# Recognizing a helix-turn-helix protein with a nanobody

A surface that mixes aliphatic side chains, arginines and exposed backbone asks two things of a binder: it must cover the nonpolar atoms, and it must offer partners to the polar groups it takes out of water. The site considered here, formed by helices and adjoining loops of a helix-turn-helix family protein from Burkholderiaceae, is such a surface. All structures and binding outcomes below are computational estimates, and none has been measured.

Target sequence: MSVLVRDFGAAVRRLREASGWSQEQLAEHAGLNRSYVGEIERGSAIASIVTLDKLARAFNVPIERLLSHPSDGLSLATRPHSAFADPASPL

Starting nanobody (VHH): EVQLVESGGGLVQAGGSLRLSCAASGSDISNNVVGWYRQAPGKQRVVVASIFLGDITKYSNSVKGRFTISRDNAKNTVYLQMNSLKPEDTAVYYCWLLVNLWSIYWGQGTQVTVSS

A model of the two together, with the target as the first chain:
Amino acid sequence: MSVLVRDFGAAVRRLREASGWSQEQLAEHAGLNRSYVGEIERGSAIASIVTLDKLARAFNVPIERLLSHPSDGLSLATRPHSAFADPASPL
Amino acid sequence: EVQLVESGGGLVQAGGSLRLSCAASGSDISNNVVGWYRQAPGKQRVVVASIFLGDITKYSNSVKGRFTISRDNAKNTVYLQMNSLKPEDTAVYYCWLLVNLWSIYWGQGTQVTVSS
């Protein structure tokens, strides 16, 4: 599983949780299958450009912001430990 | 270096109000997703309120109508006005910033305790 696919899944999960949505609710808002949302968030599926567009519209964010994966600019920040934690390794 | 510093927590009686502040440095809060989460003892951290792009605010059902999230871009600060506080609101409140939708930053948290 590539770092990009894992990191994208984590970004989708963060946006969904910040929206106060379950995976089912995200699937409804985006017009996606619920299990597919789960696969995307876990990094088990590679989102197509069509899926990316649906997600961007559901979150009301520009699609280019979802495409702008940081290469080497990731910074570490103070985080509390919780079940709501980011992916195992910040990039 | 991005830093988030929360303030404004404390002990308050039920029905009271508190205003939390989160001062950000190292990155602008404008055009980024910012918000507040909380974690009660032994519970999962859950969203309280968020400001999305286009100044779209979102609230959990448990706080809607009682809490107001806002920000002052000139001061690079996000606020949470908490009114009509209940004992169920007792938690550590965390400020949260998502830079460019990919890089997440958290504050250290501020304790809010609501006595009955």
């Amino acid at each position: 599983m590539s770092v990009l696919v894992r990191d994208f899944g984590a970004a989708v999960r963060r946006l969904r949780e910040a929206s106060g949505w379950s995976q089912e609710q995200l699937a409804e808002h985006a017009g996606l299958n619920r299990s597919y949302v789960g696969e995307i968030e876990r990094g088990s599926a590679i989102a197509s450009i069509v899926t990316l567009d649906k997600l961007a519209r559901a979150f009301n964010v520009p699609i280019e912001r979802l495409l702008s994966h940081p290469s080497d600019g990731l910074s570490l920040a103070t985080r509390p430990h919780s079940a709501f934690a980011d992916p195992a390794s910040p990039l | 270096e991005v830093q988030l510093v929360e303030s404004g927590g404390g002990l308050v009686q039920a029905g009271g109000s508190l205003r939390l502040s989160c001062a950000a440095s190292g990155s602008d809060i404008s055009n980024n997703v910012v918000g507040w989460y909380r974690q009660a003892p032994g519970k999962q951290r859950v969203v309280v309120a968020s400001i999305f792009l286009g100044d779209i605010t979102k609230y959990s059902n448990s706080v809607k109508g009682r809490f107001t999230i806002s920000r002052d871009n000139a001061k690079n600060t996000v606020y949470l006005q908490m009114n009509s506080l209940k004992p169920e609101d007792t938690a550590v409140y965390y400020c949260w910033l998502l830079v460019n939708l990919w890089s997440i930053y958290w504050g250290q948290g501020t304790q809010v305790t609501v006595s009955s």

Numbering runs sequentially along each chain and follows no antibody scheme. In the starting model, the binder's second complementarity-determining loop (CDR2) and nearby framework gather around target Ala18 and Ser19. CDR1 reaches target Arg65, while CDR3 lies against the target segments from Asp7 to Leu15 and from Val61 to Pro70. Each candidate is made from the running best, initially this starting design, and compared with it.

## Ser50Gly

Ser50Gly, in CDR2, gives a large predicted loss and is not kept. The serine hydrogen-bonds to the backbone of target Ala18, and with glycine the complex cannot be modelled reliably. Removing the hydroxyl probably deprives that backbone of a partner, although glycine's flexibility may also loosen the binder.

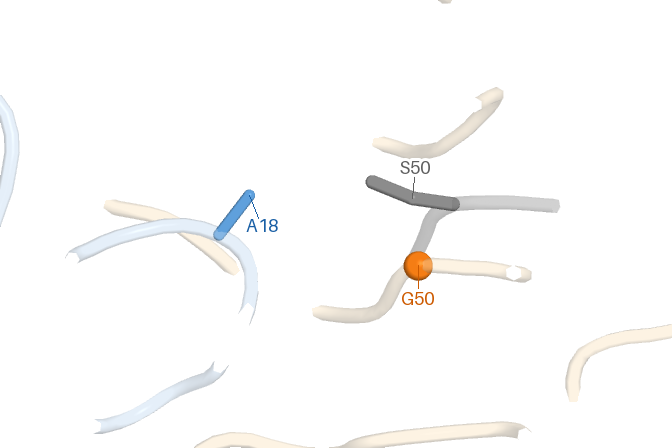
Ser50Gly beside target Ala18, with the old side chain in gray, the new residue in orange and the target in blue. The close-ups each come from a single predicted structure, whose polar contacts are dashed; the text follows the consensus of the predictions, so the two can differ.

## Val33Leu/Ile56Val

Val33Leu/Ile56Val scores far below the starting design. Binder Val33, in CDR1, only grazes target Leu15, while Ile56, in CDR2, rests against target Asn60. The candidate has no dependable binding geometry, so crowding by the longer leucine cannot be told apart from lost contact at the shorter valine.

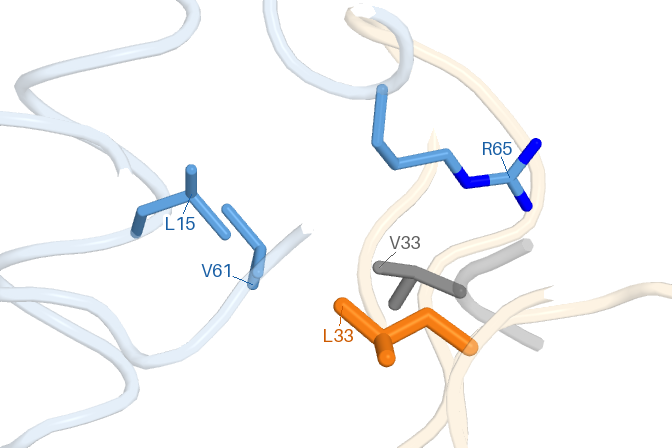
Val33Leu with target Leu15, Val61 and Arg65.

## Leu98Ile/Tyr105Lys

Predicted affinity decreases with the CDR3 pair Leu98Ile/Tyr105Lys. Binder Leu98 lies against target Leu15, whereas binder Tyr105 has no consistent partner. Moving the branch of the leucine toward the backbone could spoil a nonpolar fit, but the candidate's placement is uncertain and the added charge may contribute. Neither mutation is kept.

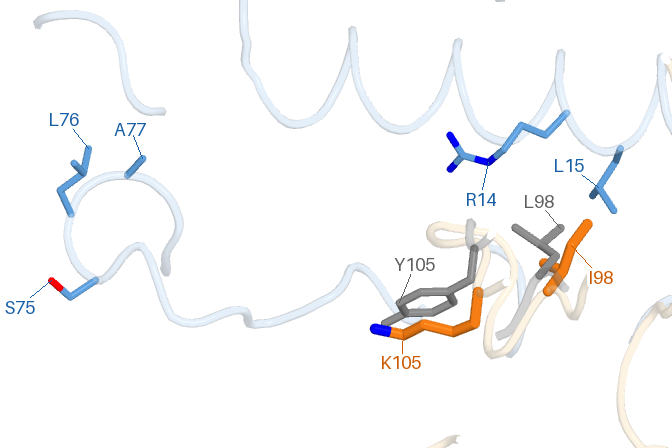
Leu98Ile/Tyr105Lys with target Arg14, Leu15, Ser75, Leu76 and Ala77.

## Asn100His

Asn100His scores level with the starting design, which remains the running best. The binder shifts on the target, yet both residues at this CDR3 position make only glancing contact with target Arg65. The imidazole apparently offers little that the amide does not.

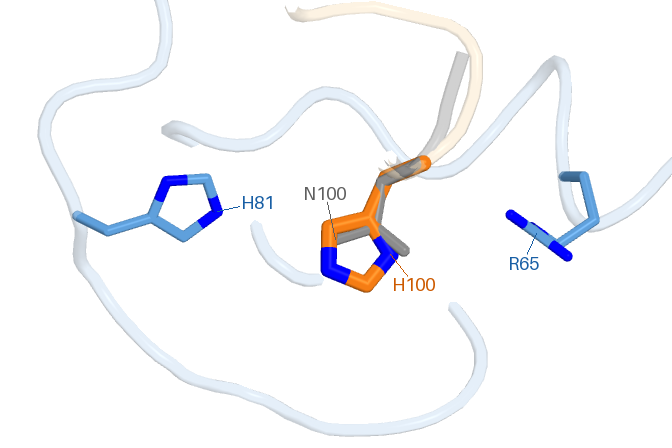
Asn100His near target Arg65 and His81, with the old binder laid onto the new pose.

## Leu53Thr/Tyr105Asp

Leu53Thr/Tyr105Asp is computed to be unfavorable and is set aside. Leu53, in CDR2, makes a hydrophobic contact with target Val61, which a smaller, more polar threonine might serve less well. No trustworthy model of the new complex is available to support this, and the aspartate in CDR3 may share responsibility.

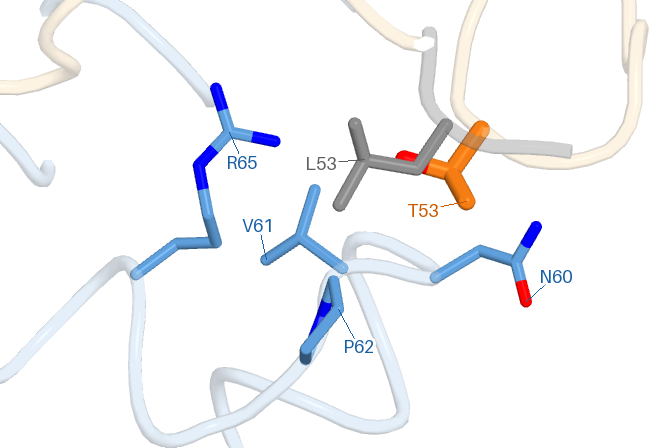
Leu53Thr with target Asn60, Val61, Pro62 and Arg65.

## Leu101Val

Leu101Val, in CDR3, brings a predicted gain. The leucine lies against target Val61, Arg65 and Leu66; with valine the binder repositions, and the side chain meets target Leu15 and Arg65. A shorter, β-branched group may let the loop settle closer to the helices while preserving hydrophobic contact. This candidate becomes the running best.

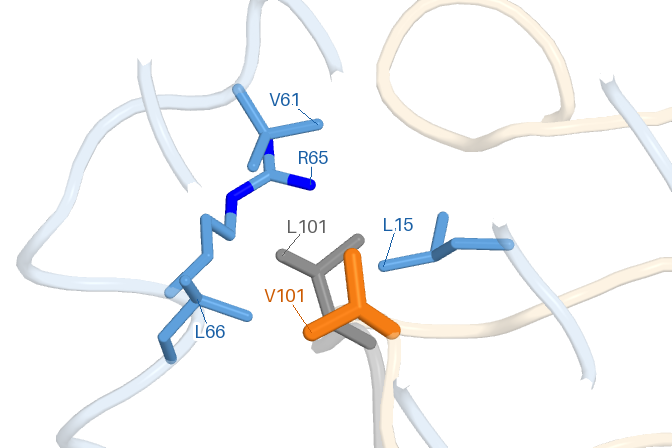
Leu101Val among target Leu15, Val61, Arg65 and Leu66.

## Trp102His

Trp102His is expected to reduce affinity. In the running best, this CDR3 tryptophan spreads across target Leu4, Asp7, Phe8, Leu66, Ser68, His69 and Pro70 and hydrogen-bonds to the backbone of target Arg65. Of that packing, histidine retains only Pro70, though it hydrogen-bonds to the backbone of target Ser68 and, through its own backbone, to target Arg14. These polar contacts seem not to repay the lost aromatic surface, and tryptophan stays.

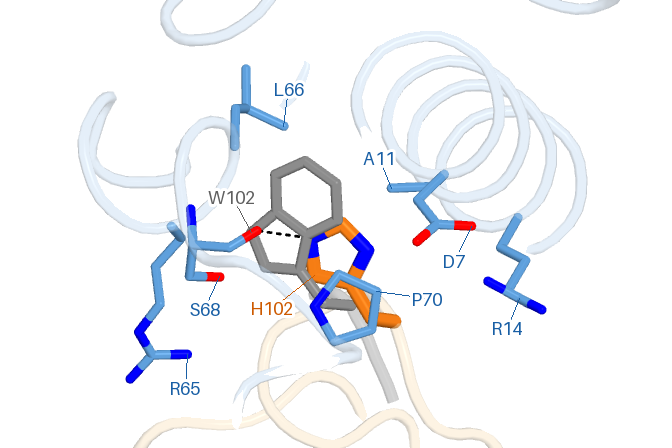
Trp102His with target Asp7, Ala11, Arg14, Arg65, Leu66, Ser68 and Pro70.

## Phe52Asn/Leu98Pro

With Phe52Asn/Leu98Pro, predicted affinity decreases sharply, and the pair is dropped. Binder Phe52 covers target Ala18 and Ser19, and binder Leu98 lies against target Arg14 and Leu15. Both mutations remove nonpolar surface, and proline also removes a backbone NH. Either could explain why the candidate finds no well-defined position on the target.

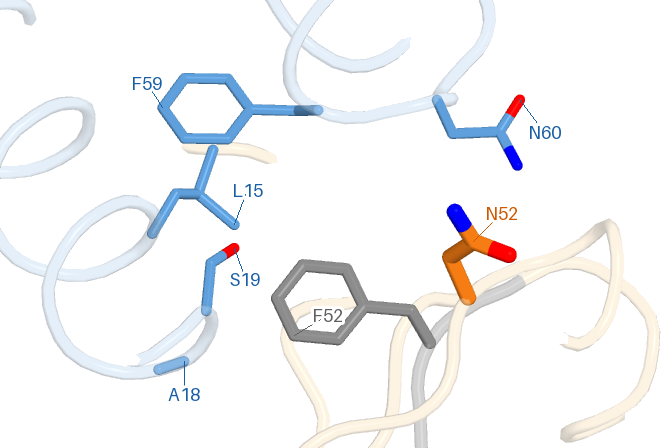
Phe52Asn with target Leu15, Ala18, Ser19, Phe59 and Asn60.

## Ser103Tyr

Ser103Tyr scores below the running best. The CDR3 serine just brushes target Pro70 and Leu76, whereas tyrosine makes fuller contact with target Pro70 and Arg79. The contacts do not explain the loss, a reminder that touching more of the target need not help. Serine is retained.

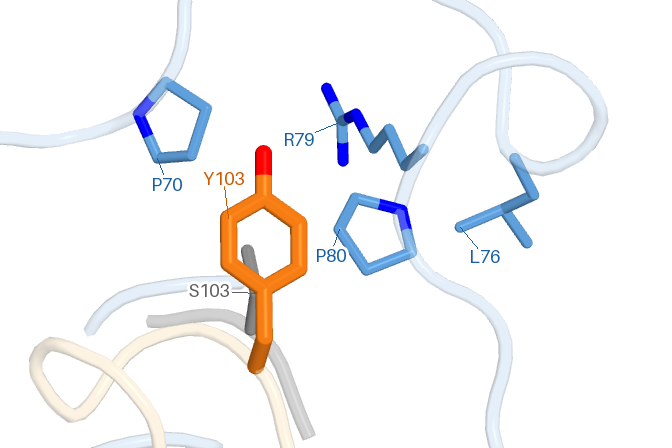
Ser103Tyr with target Pro70, Leu76, Arg79 and Pro80.

## Ile104Pro

Ile104Pro is computed to be favorable and joins Leu101Val in the running best. Both isoleucine and proline lie against target Arg14, so no new partner accounts for the gain. Because its ring restricts backbone rotation, proline may hold CDR3 nearer to its bound shape.

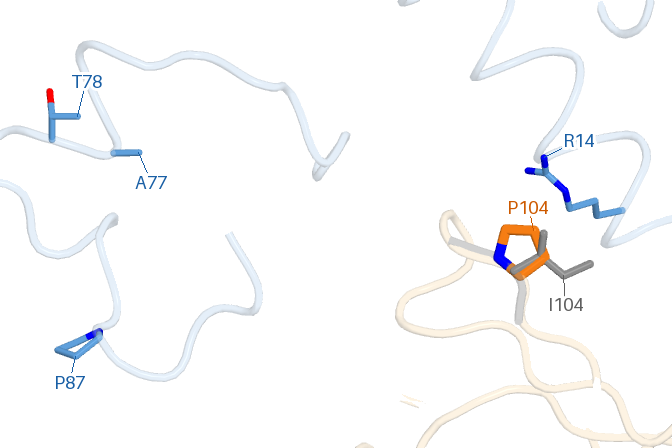
Ile104Pro with target Arg14, Ala77, Thr78 and Pro87.

## Asn32Arg

Asn32Arg, in CDR1, produces a large predicted loss and is discarded. In the running best the asparagine only skims target Arg65, as does the arginine that replaces it. The binder shifts, its Val101 gaining a backbone hydrogen bond to target Arg14 and its Trp102 a contact with target Leu4. Those gains cannot explain the result; repulsion between the new arginine and target Arg65 is one possible cause.

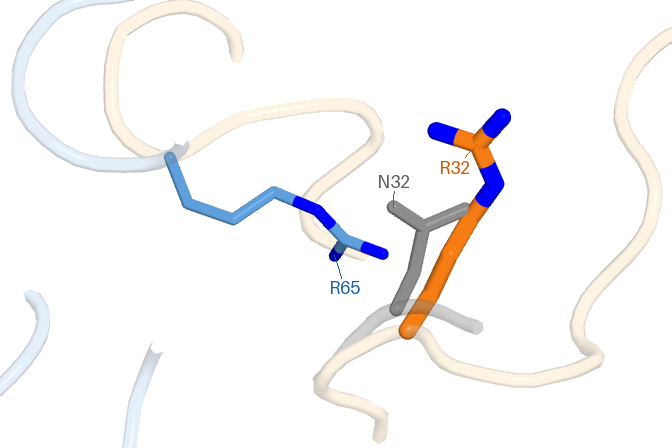
Asn32Arg near target Arg65, with the old binder laid onto the new pose.

## Leu53Pro/Lys58Arg

Predicted affinity increases with the CDR2 pair Leu53Pro/Lys58Arg. Where Leu53 rests on target Pro62, the new proline meets target Val61 and Pro62 and hydrogen-bonds through its backbone to target Asn60. Binder Arg58 keeps the lysine's hydrogen bond and packing with target Ser19, adds contact with target Trp21, and bonds to the backbone of target Ala58 and Phe59. Binder Phe52 also reaches target Phe59.

A flat guanidinium group donates hydrogen bonds in several directions, which plausibly suits these backbone carbonyls, while proline may steady the loop. Neither mutation is tested alone, so the credit belongs to the pair, and both are carried forward.

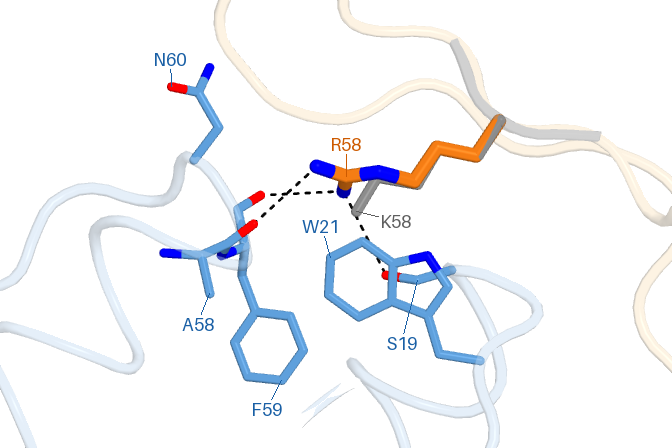
Lys58Arg with target Ser19, Trp21, Ala58, Phe59 and Asn60, the old binder laid onto the new pose.

## Gly54Phe

Gly54Phe leaves predicted affinity essentially unchanged. The CDR2 glycine is in marginal contact with target Asn60, and phenylalanine lays its ring against target Pro62. That contact may be too peripheral to matter, and the running best keeps glycine.

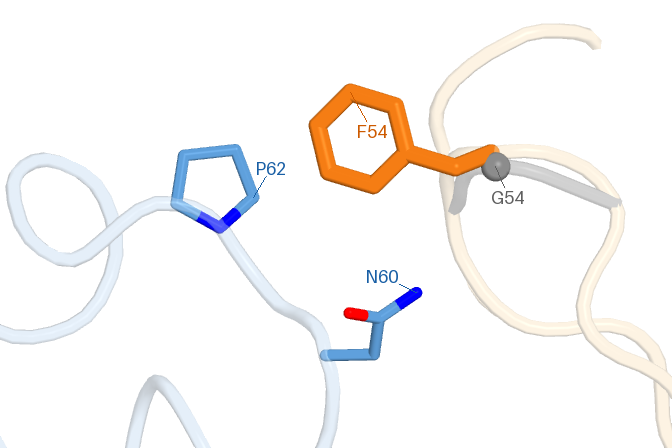
Gly54Phe with target Asn60 and Pro62.

## Gly54Asp

Gly54Asp is computed to be neutral and is not adopted. Like glycine, aspartate only grazes target Asn60. Its carboxylate probably remains in water, where it neither pays for burial nor gains a partner.

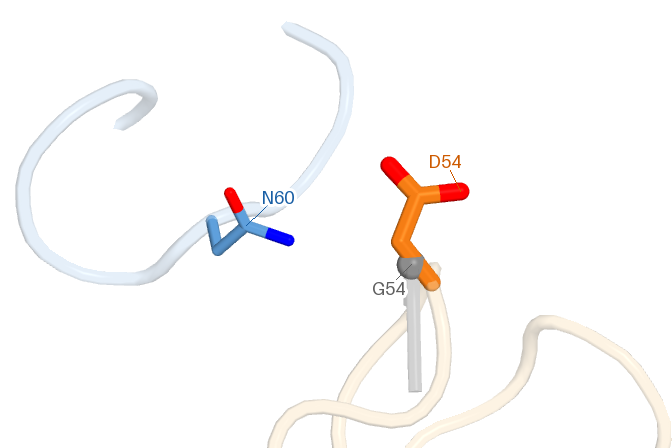
Gly54Asp beside target Asn60.

## Tyr105Phe

Tyr105Phe scores about the same as the running best, which stands. Neither ring at this CDR3 position engages the target consistently, so the tyrosine hydroxyl appears to contribute little to recognition.

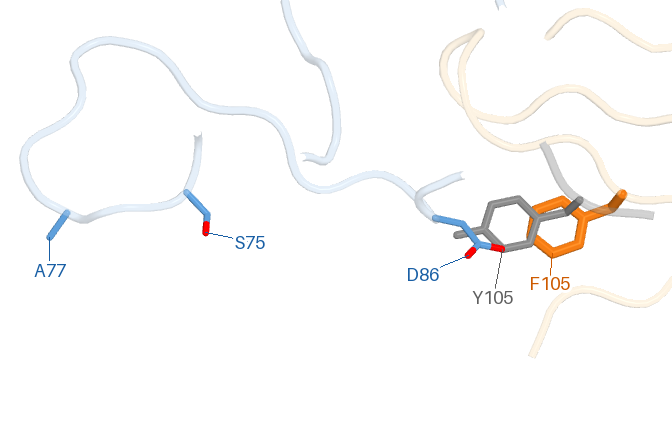
Tyr105Phe with target Ser75, Ala77 and Asp86.

## Gly54Gln/Trp102Tyr

Gly54Gln/Trp102Tyr yields no clear predicted gain or loss and is not kept. Glutamine stays at the fringe of target Asn60. Tyrosine covers the same target residues as tryptophan (Asp7, Phe8, Ala11, Leu66, Ser68, His69 and Pro70) and keeps the hydrogen bond from its own backbone to target Arg14. The bond to the target's backbone moves from Arg65 to Leu66, suggesting that a phenol can do much of an indole's work here.

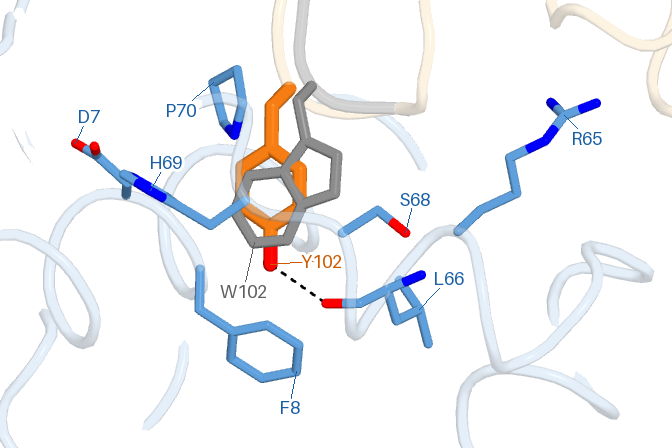
Trp102Tyr with target Asp7, Phe8, Arg65, Leu66, Ser68, His69 and Pro70.

## Phe52Leu

Phe52Leu is expected to reduce affinity greatly. Leucine still meets target Ala18 and Ser19 but loses target Phe59, and the binder shifts. Framework Tyr37 loses its hydrogen bond to the backbone of target Ala18, framework Val47 leaves that same alanine, and binder Pro53 parts from target Pro62. A new contact between binder Trp96 and target Arg14 does not compensate. The aromatic ring, which is retained, seems to position its neighbors in a way that hydrophobicity alone cannot.

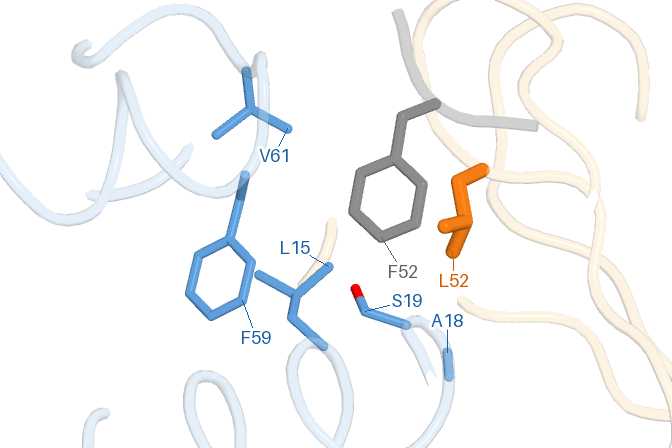
Phe52Leu with target Leu15, Ala18, Ser19, Phe59 and Val61.

## Gly54Glu

Predicted affinity holds steady with Gly54Glu, so glycine remains. Despite its longer reach, glutamate makes only slight contact with target Asn60. With aromatic, amide and acidic residues all scoring alike, this position probably faces mostly solvent.

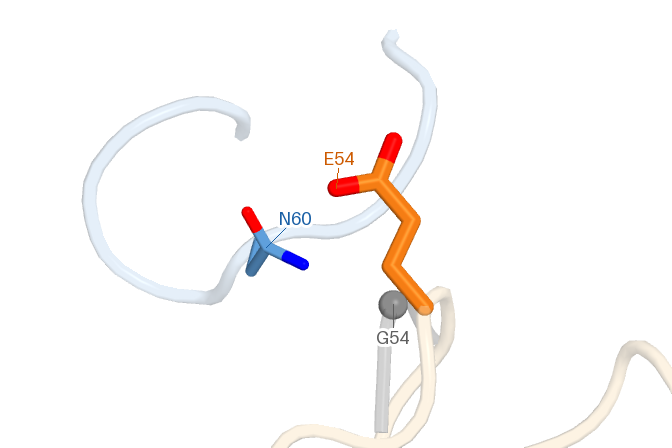
Gly54Glu beside target Asn60.

## Trp102Tyr

Trp102Tyr alone scores on a par with the running best and does not displace it. Tyrosine again matches the tryptophan's packing and bonds to the backbone of target Leu66 in place of Arg65. This time the hydrogen bond from its own backbone to target Arg14 is absent, at no evident cost. Set beside the histidine result, this suggests that broad coverage matters more here than a particular hydrogen bond.

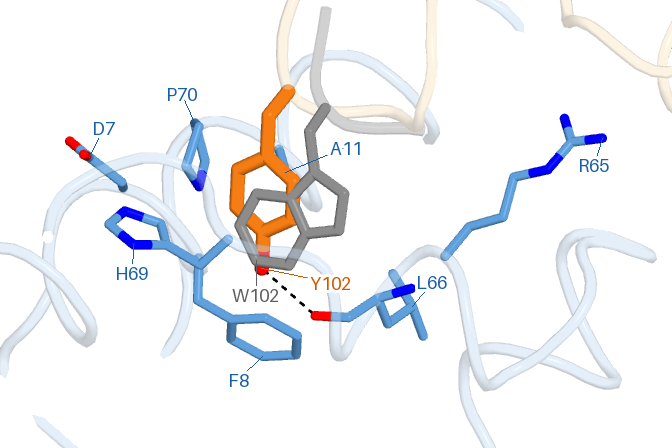
Trp102Tyr with target Asp7, Phe8, Ala11, Arg65, Leu66, His69 and Pro70.

## Leu53Pro/Lys58Arg/Leu101Val/Ile104Pro

The best design overall carries Leu53Pro/Lys58Arg/Leu101Val/Ile104Pro. It scores far above the starting nanobody, and its interface is predicted with confidence.

Final sequence: EVQLVESGGGLVQAGGSLRLSCAASGSDISNNVVGWYRQAPGKQRVVVASIFPGDITRYSNSVKGRFTISRDNAKNTVYLQMNSLKPEDTAVYYCWLLVNVWSPYWGQGTQVTVSS

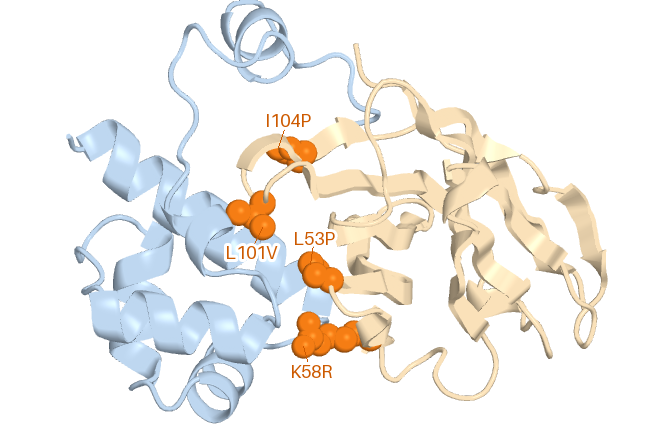
The whole final complex, with the target in pale blue, the binder in pale orange and the side chains that differ from the start as orange spheres.

## What this target asks of a binder

The predictions favor aromatic anchors in both CDR2 and CDR3. Binder position 52 prefers phenylalanine to leucine against target Ala18, Ser19 and Phe59. Position 102 takes a large ring with a hydrogen-bond donor, tryptophan or tyrosine, spanning target Asp7, Phe8 and Ala11 and the stretch from Leu66 to Pro70. Aliphatic residues complete the fit: binder Leu98 and the compact Val101 by target Leu15, and binder Pro104 by target Arg14.

The favored polar contacts largely involve backbone. Binder Tyr37 and Ser50 bond to the main chain of target Ala18, and the backbone of binder Asn31 bonds to target Arg65. Binder Pro53 and Arg58, favored as a pair, engage the target from Ala58 to Pro62.

The predictions argue against removing the hydroxyl at binder position 50, shrinking the anchors to leucine at 52 or histidine at 102, placing tyrosine at 103, or putting arginine at 32 near target Arg65. Binder position 54 tolerates varied side chains and position 105 accepts phenylalanine, but neither offers a predicted gain from the mutations tried.